User: Here is the target, an SCP2 domain-containing protein from a flowering plant: MEGSNLKSAALLEQLHVHLASGAGKELVQMIGFVYHLNISPKKLGFDEEVFVVVDLKKGVVSKGPYEGKPDATFSFTDDDFLAISSGKLNPQMVFIMGKLKIKGSISAAQKSKPSKL

And here is the starting binder, an antibody Fv: VH: DVQLQESGPSLVKPSQTLSLTCSVTGDSSSSGDLSWIRKFPGNRLEYMGFVFMFPFIYYNPSLKSRISITRDTSKNQYYLDLNSVTTEDTATYYCANNPLDYWGQGTLVTVSA VL: DIVLTQSPATLSVTPGNSVSLSCRASQSVSILLHWYQQKSHESPRLLIKYAKTRASGIPSRFSGSGSGTDFTLSINSVETEDFGMYFCQQALESTSTFGGGTKLEIK

Backbone model:
């Protein structure tokens, strides 16, 4: 991420390179969603967020904001993103603790069908 | 109440790719998490990896070069691919939601020549 | 990886008696420790989540305690349906791990 002071900048670049690979292209074909990452450099809710777009329709990672409507938006701190990506923190636990916030159609799709309860 | 069902071949030859499908039906709860776990002969359980909200896909490092977990949201299905299998990959394979409240029935996969 | 050590490996008990099963983690997992039961020819069943919280539909004779590195599953007044394997799982790290299990068998 050009001009970014994020500790996760290298991770985001690695993801970008991966999406251009053969395995990454398969992922793009299978998923096809656009994700918006709101990354707080130090503390969630107190910092200016860095916006990153993970576009799995085009297979690119780019600086946000996204001009369209992303399919989901994820908010977390830079440190938590690194800990999740390294396997030191389970993202479900981070979500339950309120340190990972999720908004968008992924949640809606999982709840969206009228139930025949 | 979520129901999970594993499907795929019960016999795979060494060096091939083991491919399994987990079909999810019923009230898909909360987070869209799905995990793959296997149980070896002798009752040892191994957590293979998970998908959580799609950008969070995690693989056990012991399997990292060989494993792929993917999802097709239109079919509400998850897939496990394990490449280059050996007889040591013989196990019962399960899919489950986190915190593993709901488990599939399990499918025994034997790797044999 | 966080190693979970379960003891004893086998526990023989007469129905009606109470037992405690131990799970020790190689480093702290806070309360992110779950317990499962697996009977022969069945899938695992979640008993206790987050060290102490009974899962839905689990009888009150099952209880969990502990935090950090030392965890206990207690079964008061063991019933014949309780015999089988018991596993602990740490959910702190994304590389989740299971203990080796405790076999609960009839004495």
């Amino acid at each position: 991420m050009e001009g970014s002071n994020l500790k996760s900048a290298a991770l985001l670049e690695q993801l970008h390179v991966h999406l251009a690979s053969g395995a990454g292209k398969e992922l793009v074909q299978m998923i096809g969603f656009v994700y918006h990452l709101n990354i707080s450099p130090k503390k969630l809710g107190f910092d200016e967020e860095v916006f990153v777009v993970v576009d799995l329709k085009k297979g690119v990672v780019s600086k946000g904001p996204y001009e369209g409507k992303p399919d989901a938006t994820f908010s977390f701190t830079d440190d938590d993103f690194l800990a999740i990506s390294s396997g030191k923190l389970n993202p479900q636990m981070v979500f339950i603790m309120g340190k990972l916030k999720i908004k968008g159609s992924i949640s809606a799709a999982q709840k969206s069908k009228p139930s025949k309860l | 109440d979520v129901q999970l069902q594993e499907s795929g071949p019960s016999l795979v030859k060494p060096s091939q790719t083991l491919s399994l499908t987990c079909s999810v039906t019923g009230d898909s709860s909360s987070s869209g998490d799905l995990s793959w776990i296997r149980k070896f002969p002798g009752n040892r359980l191994e957590y293979m990896g998970f998908v959580f909200m799609f950008p969070f896909i995690y693989y056990n490092p012991s399997l990292k070069s060989r494993i792929s977990i993917t999802r097709d949201t239109s079919k509400n299905q998850y897939y496990l691919d394990l490449n280059s299998v050996t007889t040591e990959d013989t196990a019962t394979y399960y899919c489950a939601n986190n915190p593993l409240d709901y488990w599939g029935q399990g499918t025994l996969v034997t790797v044999s020549a | 990886d966080i190693v979970l050590t379960q003891s004893p490996a086998t526990l023989s008990v007469t129905p009606g008696n109470s037992v405690s099963l131990s799970c020790r983690a190689s480093q702290s997992v806070s309360i992110l420790l779950h317990w499962y039961q697996q009977k022969s020819h069945e899938s695992p069943r979640l008993l206790i989540k987050y060290a102490k919280t009974r899962a839905s539909g689990i009888p009150s004779r099952f209880s969990g305690s502990g935090s950090g590195t030392d965890f206990t599953l207690s079964i008061n007044s063991v019933e014949t349906e309780d015999f089988g394997m018991y596993f602990c799982q740490q959910a702190l790290e994304s590389t989740s791990t299971f203990g080796g299990g405790t076999k609960l068998e009839i004495k």

Where do they meet?

Reply: The structures and shifts in binding described here all come from computation, not experiment. Numbering runs sequentially along each chain; H: and L: mark the antibody's heavy and light chains, and target residues have no prefix.

CDR-H2 lies against a largely hydrophobic surface. H:Phe50, H:Phe52 and H:Phe56 gather around the target's Pro91, H:Met53 meets Ile102 and Ile106, and H:Phe54 rests on Ile31 and Tyr35. In CDR-L3, L:Leu92 and L:Ser94 form backbone hydrogen bonds with Asn90 and Gly87 in a target loop. This design is the first baseline, meaning the best so far.

User: Were the binder to carry L:Leu92Ser, how would it fare?

Reply: Likely on par with the baseline, which stays as it is. Serine keeps leucine's hydrogen bond with Asn90, plausibly because that bond joins two backbones. The backbone of L:Ala91 also gains a bond to Asn90, with no evident benefit.

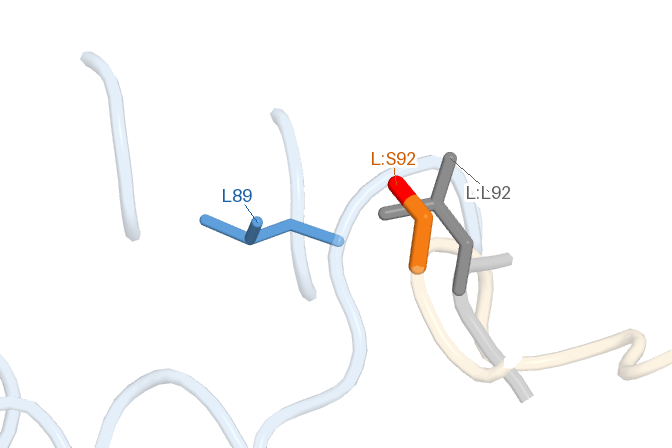
L:Leu92Ser beside Leu89, with the old side chain gray, the new one orange and the target blue. Dashes in these pictures mark polar contacts in a single prediction; a bond that most other predictions lack is treated as absent in the text.

User: Does L:Glu93Pro favour binding or disfavour it?

Reply: The prediction disfavours it. The glutamate only grazes Gly87, Lys88 and Asn90, yet with proline the binder cannot be placed reliably. Proline restricts the backbone, so it may distort a stretch whose two flanking residues both bond to the target.

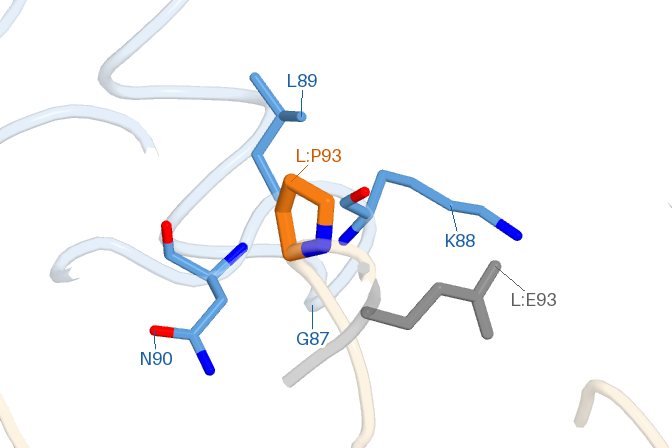
L:Glu93Pro overlaid on the earlier pose, with target residues Gly87, Lys88, Leu89 and Asn90.

User: I'm thinking about H:Ile57Phe with L:Tyr50Leu. Worth it?

Reply: Probably, yes. A gain in binding is predicted, and the pair enters the baseline. H:Ile57 has no consistent partner, whereas phenylalanine reaches Ser115 and Lys116. In CDR-L2, position 50 trades a faint touch on Ile96 for one on Met93, while H:Pro99 settles against Ile96. The added packing may explain the gain, but this step cannot separate the two changes.

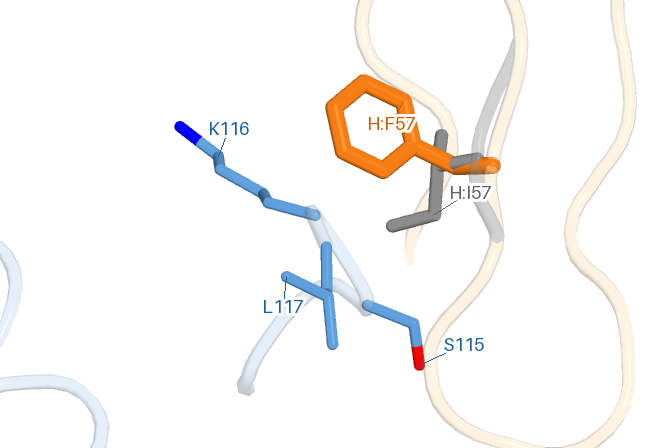
H:Ile57Phe near target residues Ser115, Lys116 and Leu117, with the old binder overlaid on the new pose.

User: Tell me if H:Asp33Thr compromises binding.

Reply: Yes, binding is predicted to suffer. This CDR-H1 aspartate hydrogen-bonds to Gln92, while threonine merely rests against it. The carboxylate seems the better partner for the glutamine's amide, and aspartate stays.

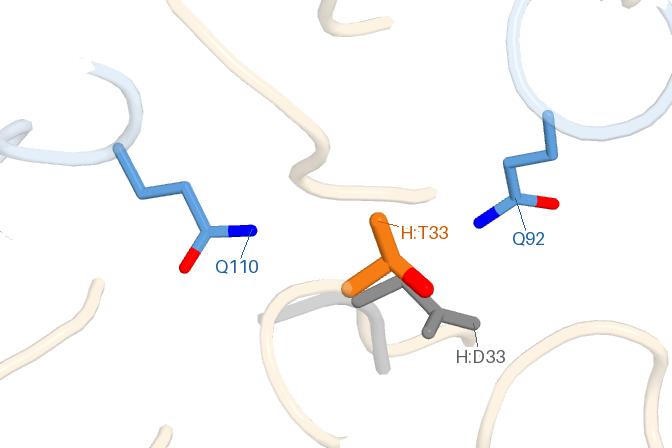
H:Asp33Thr with the target's Gln92 and Gln110.

User: Can you tell me whether H:Ser35Leu improves or worsens binding?

Reply: It is expected to worsen it. The serine, also in CDR-H1, just brushes Gln92, and the leucine variant has no dependable placement. So faint a contact explains little, though a bulkier residue might crowd the antibody's own structure.

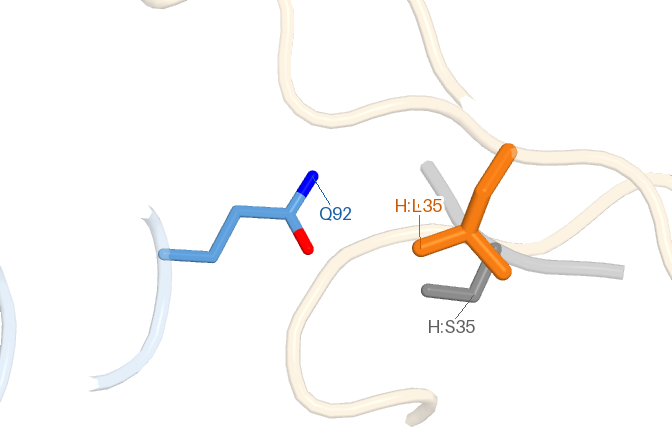
H:Ser35Leu with the target's Gln92.

User: If the binder carried H:Ser31Ile, how would it compare with the baseline?

Reply: Likely about level, so serine remains. In the current baseline this CDR-H1 residue lies against Phe95, and isoleucine does the same. Its extra hydrophobic bulk finds no new partner.

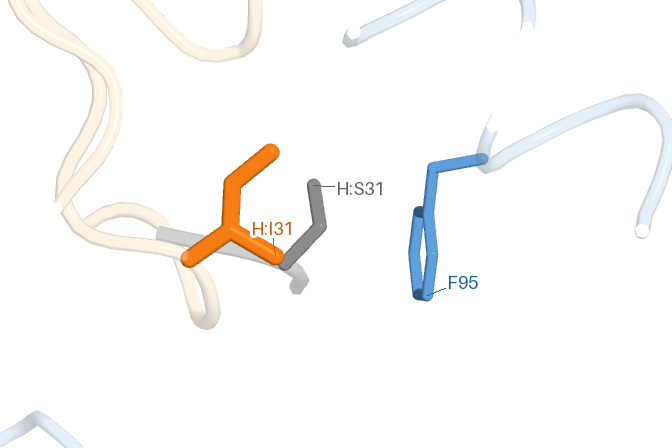
H:Ser31Ile with the target's Phe95.

User: Do L:Ala91Gly and L:Leu92Val together favour binding or disfavour it?

Reply: They disfavour it, by prediction. In the baseline, L:Ala91 sits against Met93 and L:Leu92 bonds to Asn90; the variant has no trustworthy pose. Glycine removes a methyl group and adds flexibility, while valine branches close to the backbone. Either could unsettle CDR-L3, and neither is kept.

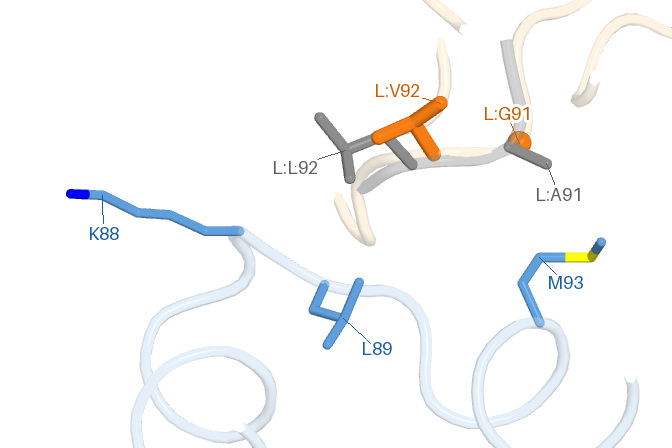
L:Ala91Gly and L:Leu92Val with target residues Lys88, Leu89 and Met93.

User: I'm considering H:Pro55Phe. Is it worth making?

Reply: Probably, since binding is predicted to rise, and this becomes the baseline. Proline scarcely reaches Leu117, but phenylalanine lies against Tyr35, Leu37, Val54 and Phe74, all on the target's strands. A large nonpolar ring appears well matched to that aromatic and aliphatic patch.

The binder also shifts. H:Phe52 gains Ile102, and H:Phe54 gains Phe33 while exchanging its packing on Tyr35 for a backbone hydrogen bond. The contacts of H:Phe50 with Gln92 and H:Pro99 with Ile96 are lost, apparently an affordable price.

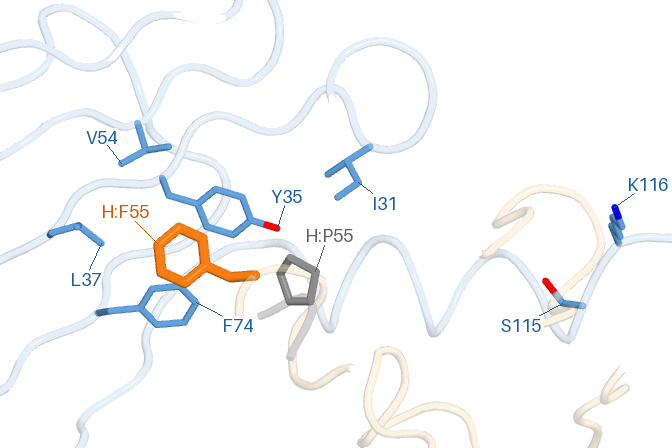
H:Pro55Phe among target residues including Tyr35, Leu37, Val54 and Phe74.

User: Tell me whether H:Phe55Asp with L:Glu93Lys compromises binding.

Reply: Yes, severely, according to the prediction, and no reliable pose emerges. Aspartate would put a charge where the ring meets Tyr35, Leu37, Val54 and Phe74. Lysine would replace a glutamate lying against Lys88, bringing two positive charges together. Both are plausible penalties, but their shares are unknown.

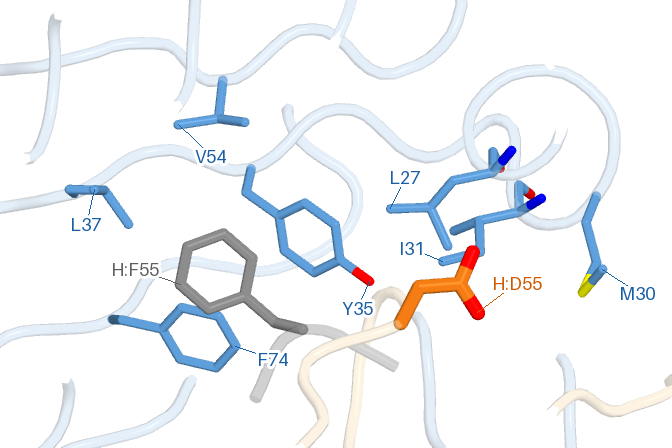
H:Phe55Asp overlaid on the earlier pose, with target residues including Tyr35, Leu37, Val54 and Phe74.

User: Does H:Phe56Val improve or worsen binding?

Reply: It worsens predicted binding by a large margin. The phenylalanine spans Phe74, Ile84, Pro91 and Leu100, whereas valine holds no lasting contact. Its neighbours change too: H:Phe52 trades Phe95 for Leu100, H:Phe54 loses its bond to Tyr35, and H:Phe55 loses Leu37. Being hydrophobic seems insufficient here without the ring's reach.

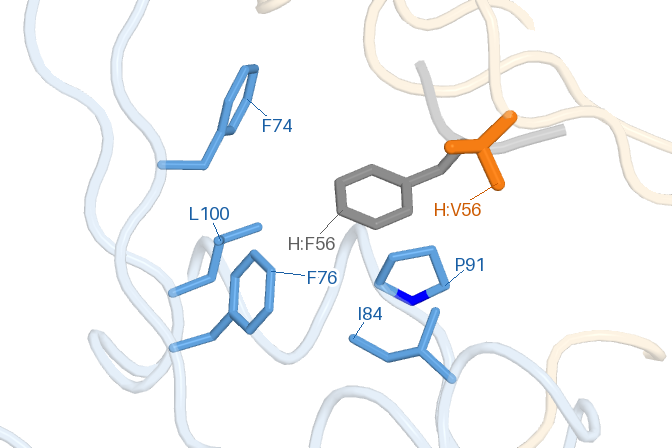
H:Phe56Val with target residues Phe74, Phe76, Ile84, Pro91 and Leu100.

User: How would a binder carrying both H:Phe54Leu and H:Phe56Tyr fare?

Reply: Likely worse than the baseline. H:Phe54 contacts Ile31, Phe33 and Ile106 and bonds through its backbone to Tyr35; leucine keeps only Phe33. Tyrosine at H:56 retains Ile84 and Pro91 and hydrogen-bonds to the backbone of Ile84, but gives up Phe74 and Leu100.

Although H:Phe52 picks up Leu100, H:Phe55 loses Leu37 and Val54, and H:Phe57 loses Ile31, one of its partners in the current baseline. The new bond apparently cannot repay the lost packing, though neither change can be blamed alone.

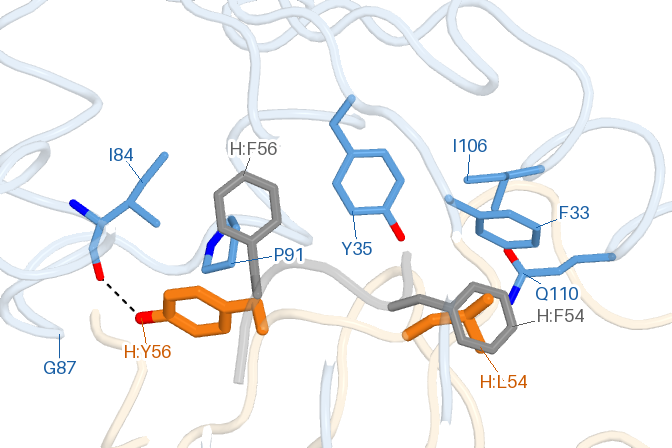
H:Phe54Leu and H:Phe56Tyr with target residues including Phe33, Tyr35, Ile84 and Pro91.

User: Is L:Leu92Asn favourable or unfavourable for binding?

Reply: Unfavourable, as modelled. The backbone bond with Asn90 disappears, leaving a glancing contact with Leu89. The binder moves, and H:Phe55 loses Val54 while H:Phe57 loses Leu27 and Ile31. Since serine is tolerated here in an earlier baseline, polarity alone is an unlikely cause. What may matter is whether the backbone stays in position.

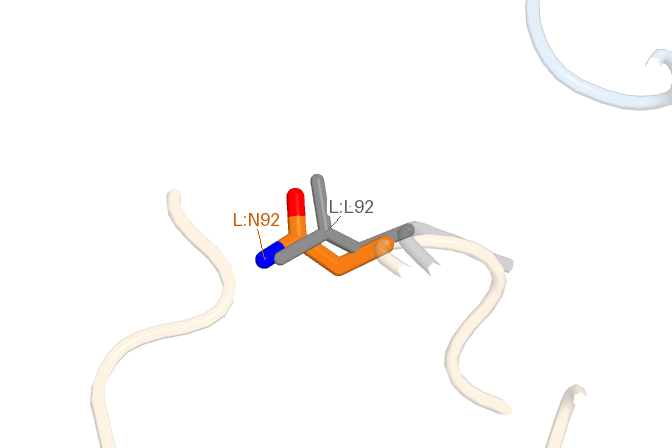
L:Leu92Asn with the old binder overlaid on the new pose and no target residue near enough to draw.

User: What about H:Phe54Tyr? Worth it?

Reply: Probably not; binding is predicted to fall. Tyrosine keeps Ile106 but loses Ile31, Phe33 and the bond to Tyr35. In the shifted pose, H:Phe50 gains Gln92 and H:Phe52 gains Leu100, but H:Phe55 slips off Leu37 and Val54, and H:Phe57 off Leu27. The added hydroxyl may be hard to accommodate among these nonpolar neighbours.

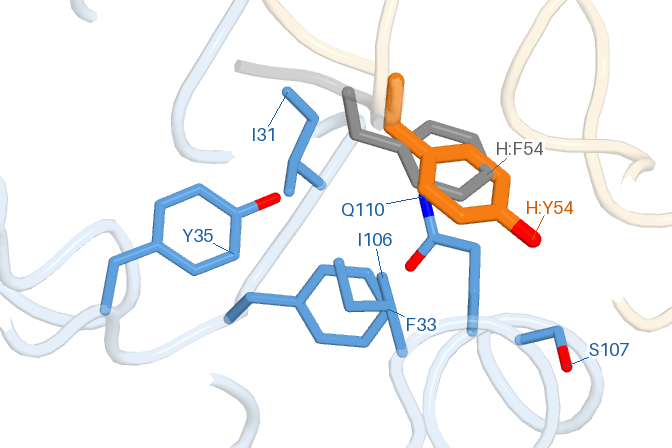
H:Phe54Tyr with target residues including Ile31, Phe33, Tyr35 and Ile106.

User: Tell me if H:Phe54Ile compromises binding.

Reply: Yes, computed binding weakens. Isoleucine keeps Ile31, lies against Tyr35, Phe74, Ala109 and Lys111, and makes a backbone bond with Ala109, but loses Phe33, Ile106 and the bond to Tyr35.

As the binder repositions, H:Phe50 gains Gln92, H:Arg71 bonds to the backbone of Gln110, H:Phe52 swaps Ile102 for Leu100, and H:Phe57 loses Leu27 and Ile31. With so much gained as well as lost, the contacts do not clearly explain the result. Phenylalanine may simply support a better fit for the whole loop.

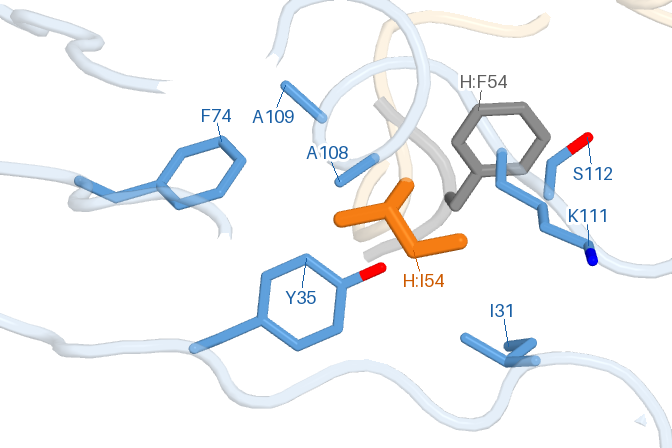
H:Phe54Ile with target residues including Ile31, Tyr35, Phe74, Ala109 and Lys111.

User: Can you say whether L:Ala91Pro improves or worsens binding?

Reply: It is predicted to improve it, and it joins the baseline. Proline keeps alanine's contact with Met93 and adds a backbone hydrogen bond to Asn90. A similar bond appears without benefit in the L:Leu92Ser step, so it may not be the whole reason. Proline's ring could also hold CDR-L3 in a suitable shape.

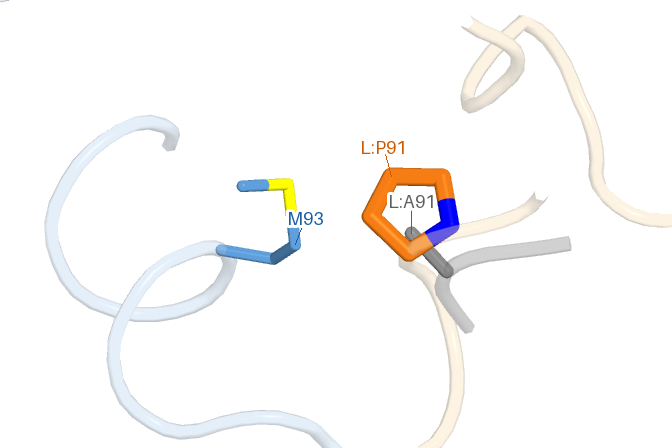
L:Ala91Pro with the target's Met93.

User: Which design comes out best overall?

Reply: The one carrying H:Pro55Phe, H:Ile57Phe, L:Tyr50Leu and L:Ala91Pro. Its predicted binding is far better than the starting design's, with moderate confidence in the modelled interface.

Its sequence is: VH: DVQLQESGPSLVKPSQTLSLTCSVTGDSSSSGDLSWIRKFPGNRLEYMGFVFMFFFFYYNPSLKSRISITRDTSKNQYYLDLNSVTTEDTATYYCANNPLDYWGQGTLVTVSA VL: DIVLTQSPATLSVTPGNSVSLSCRASQSVSILLHWYQQKSHESPRLLIKLAKTRASGIPSRFSGSGSGTDFTLSINSVETEDFGMYFCQQPLESTSTFGGGTKLEIK

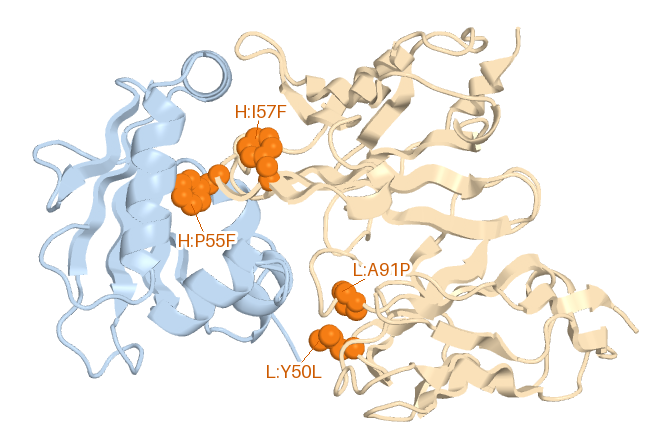
The whole final complex, with the target pale blue, the binder pale orange and the side chains that differ from the start as orange spheres.

User: So what does this target want from a binder?

Reply: The predictions favour a hydrophobic, aromatic CDR-H2: H:Phe54 against Phe33 and Ile106, H:Phe55 against Tyr35, Leu37, Val54 and Phe74, and H:Phe56 against Phe74, Ile84 and Pro91. H:Phe57 ends up on Met30 and Ile31, though its benefit is seen only together with L:Leu50. H:Phe50, H:Phe52 and H:Met53 add packing but are never varied.

They also favour a CDR-L3 whose backbone bonds to the target loop from Gly87 to Asn90, with proline at L:91 and leucine, or perhaps serine, at L:92. Near Gln92, they prefer hydrogen-bonding aspartate at H:33 and small serine at H:35.

They argue against shrinking H:Phe56, putting tyrosine or isoleucine at H:54, and placing asparagine at L:92 or proline at L:93. Aspartate at H:55 combined with lysine at L:93 is predicted to be especially costly.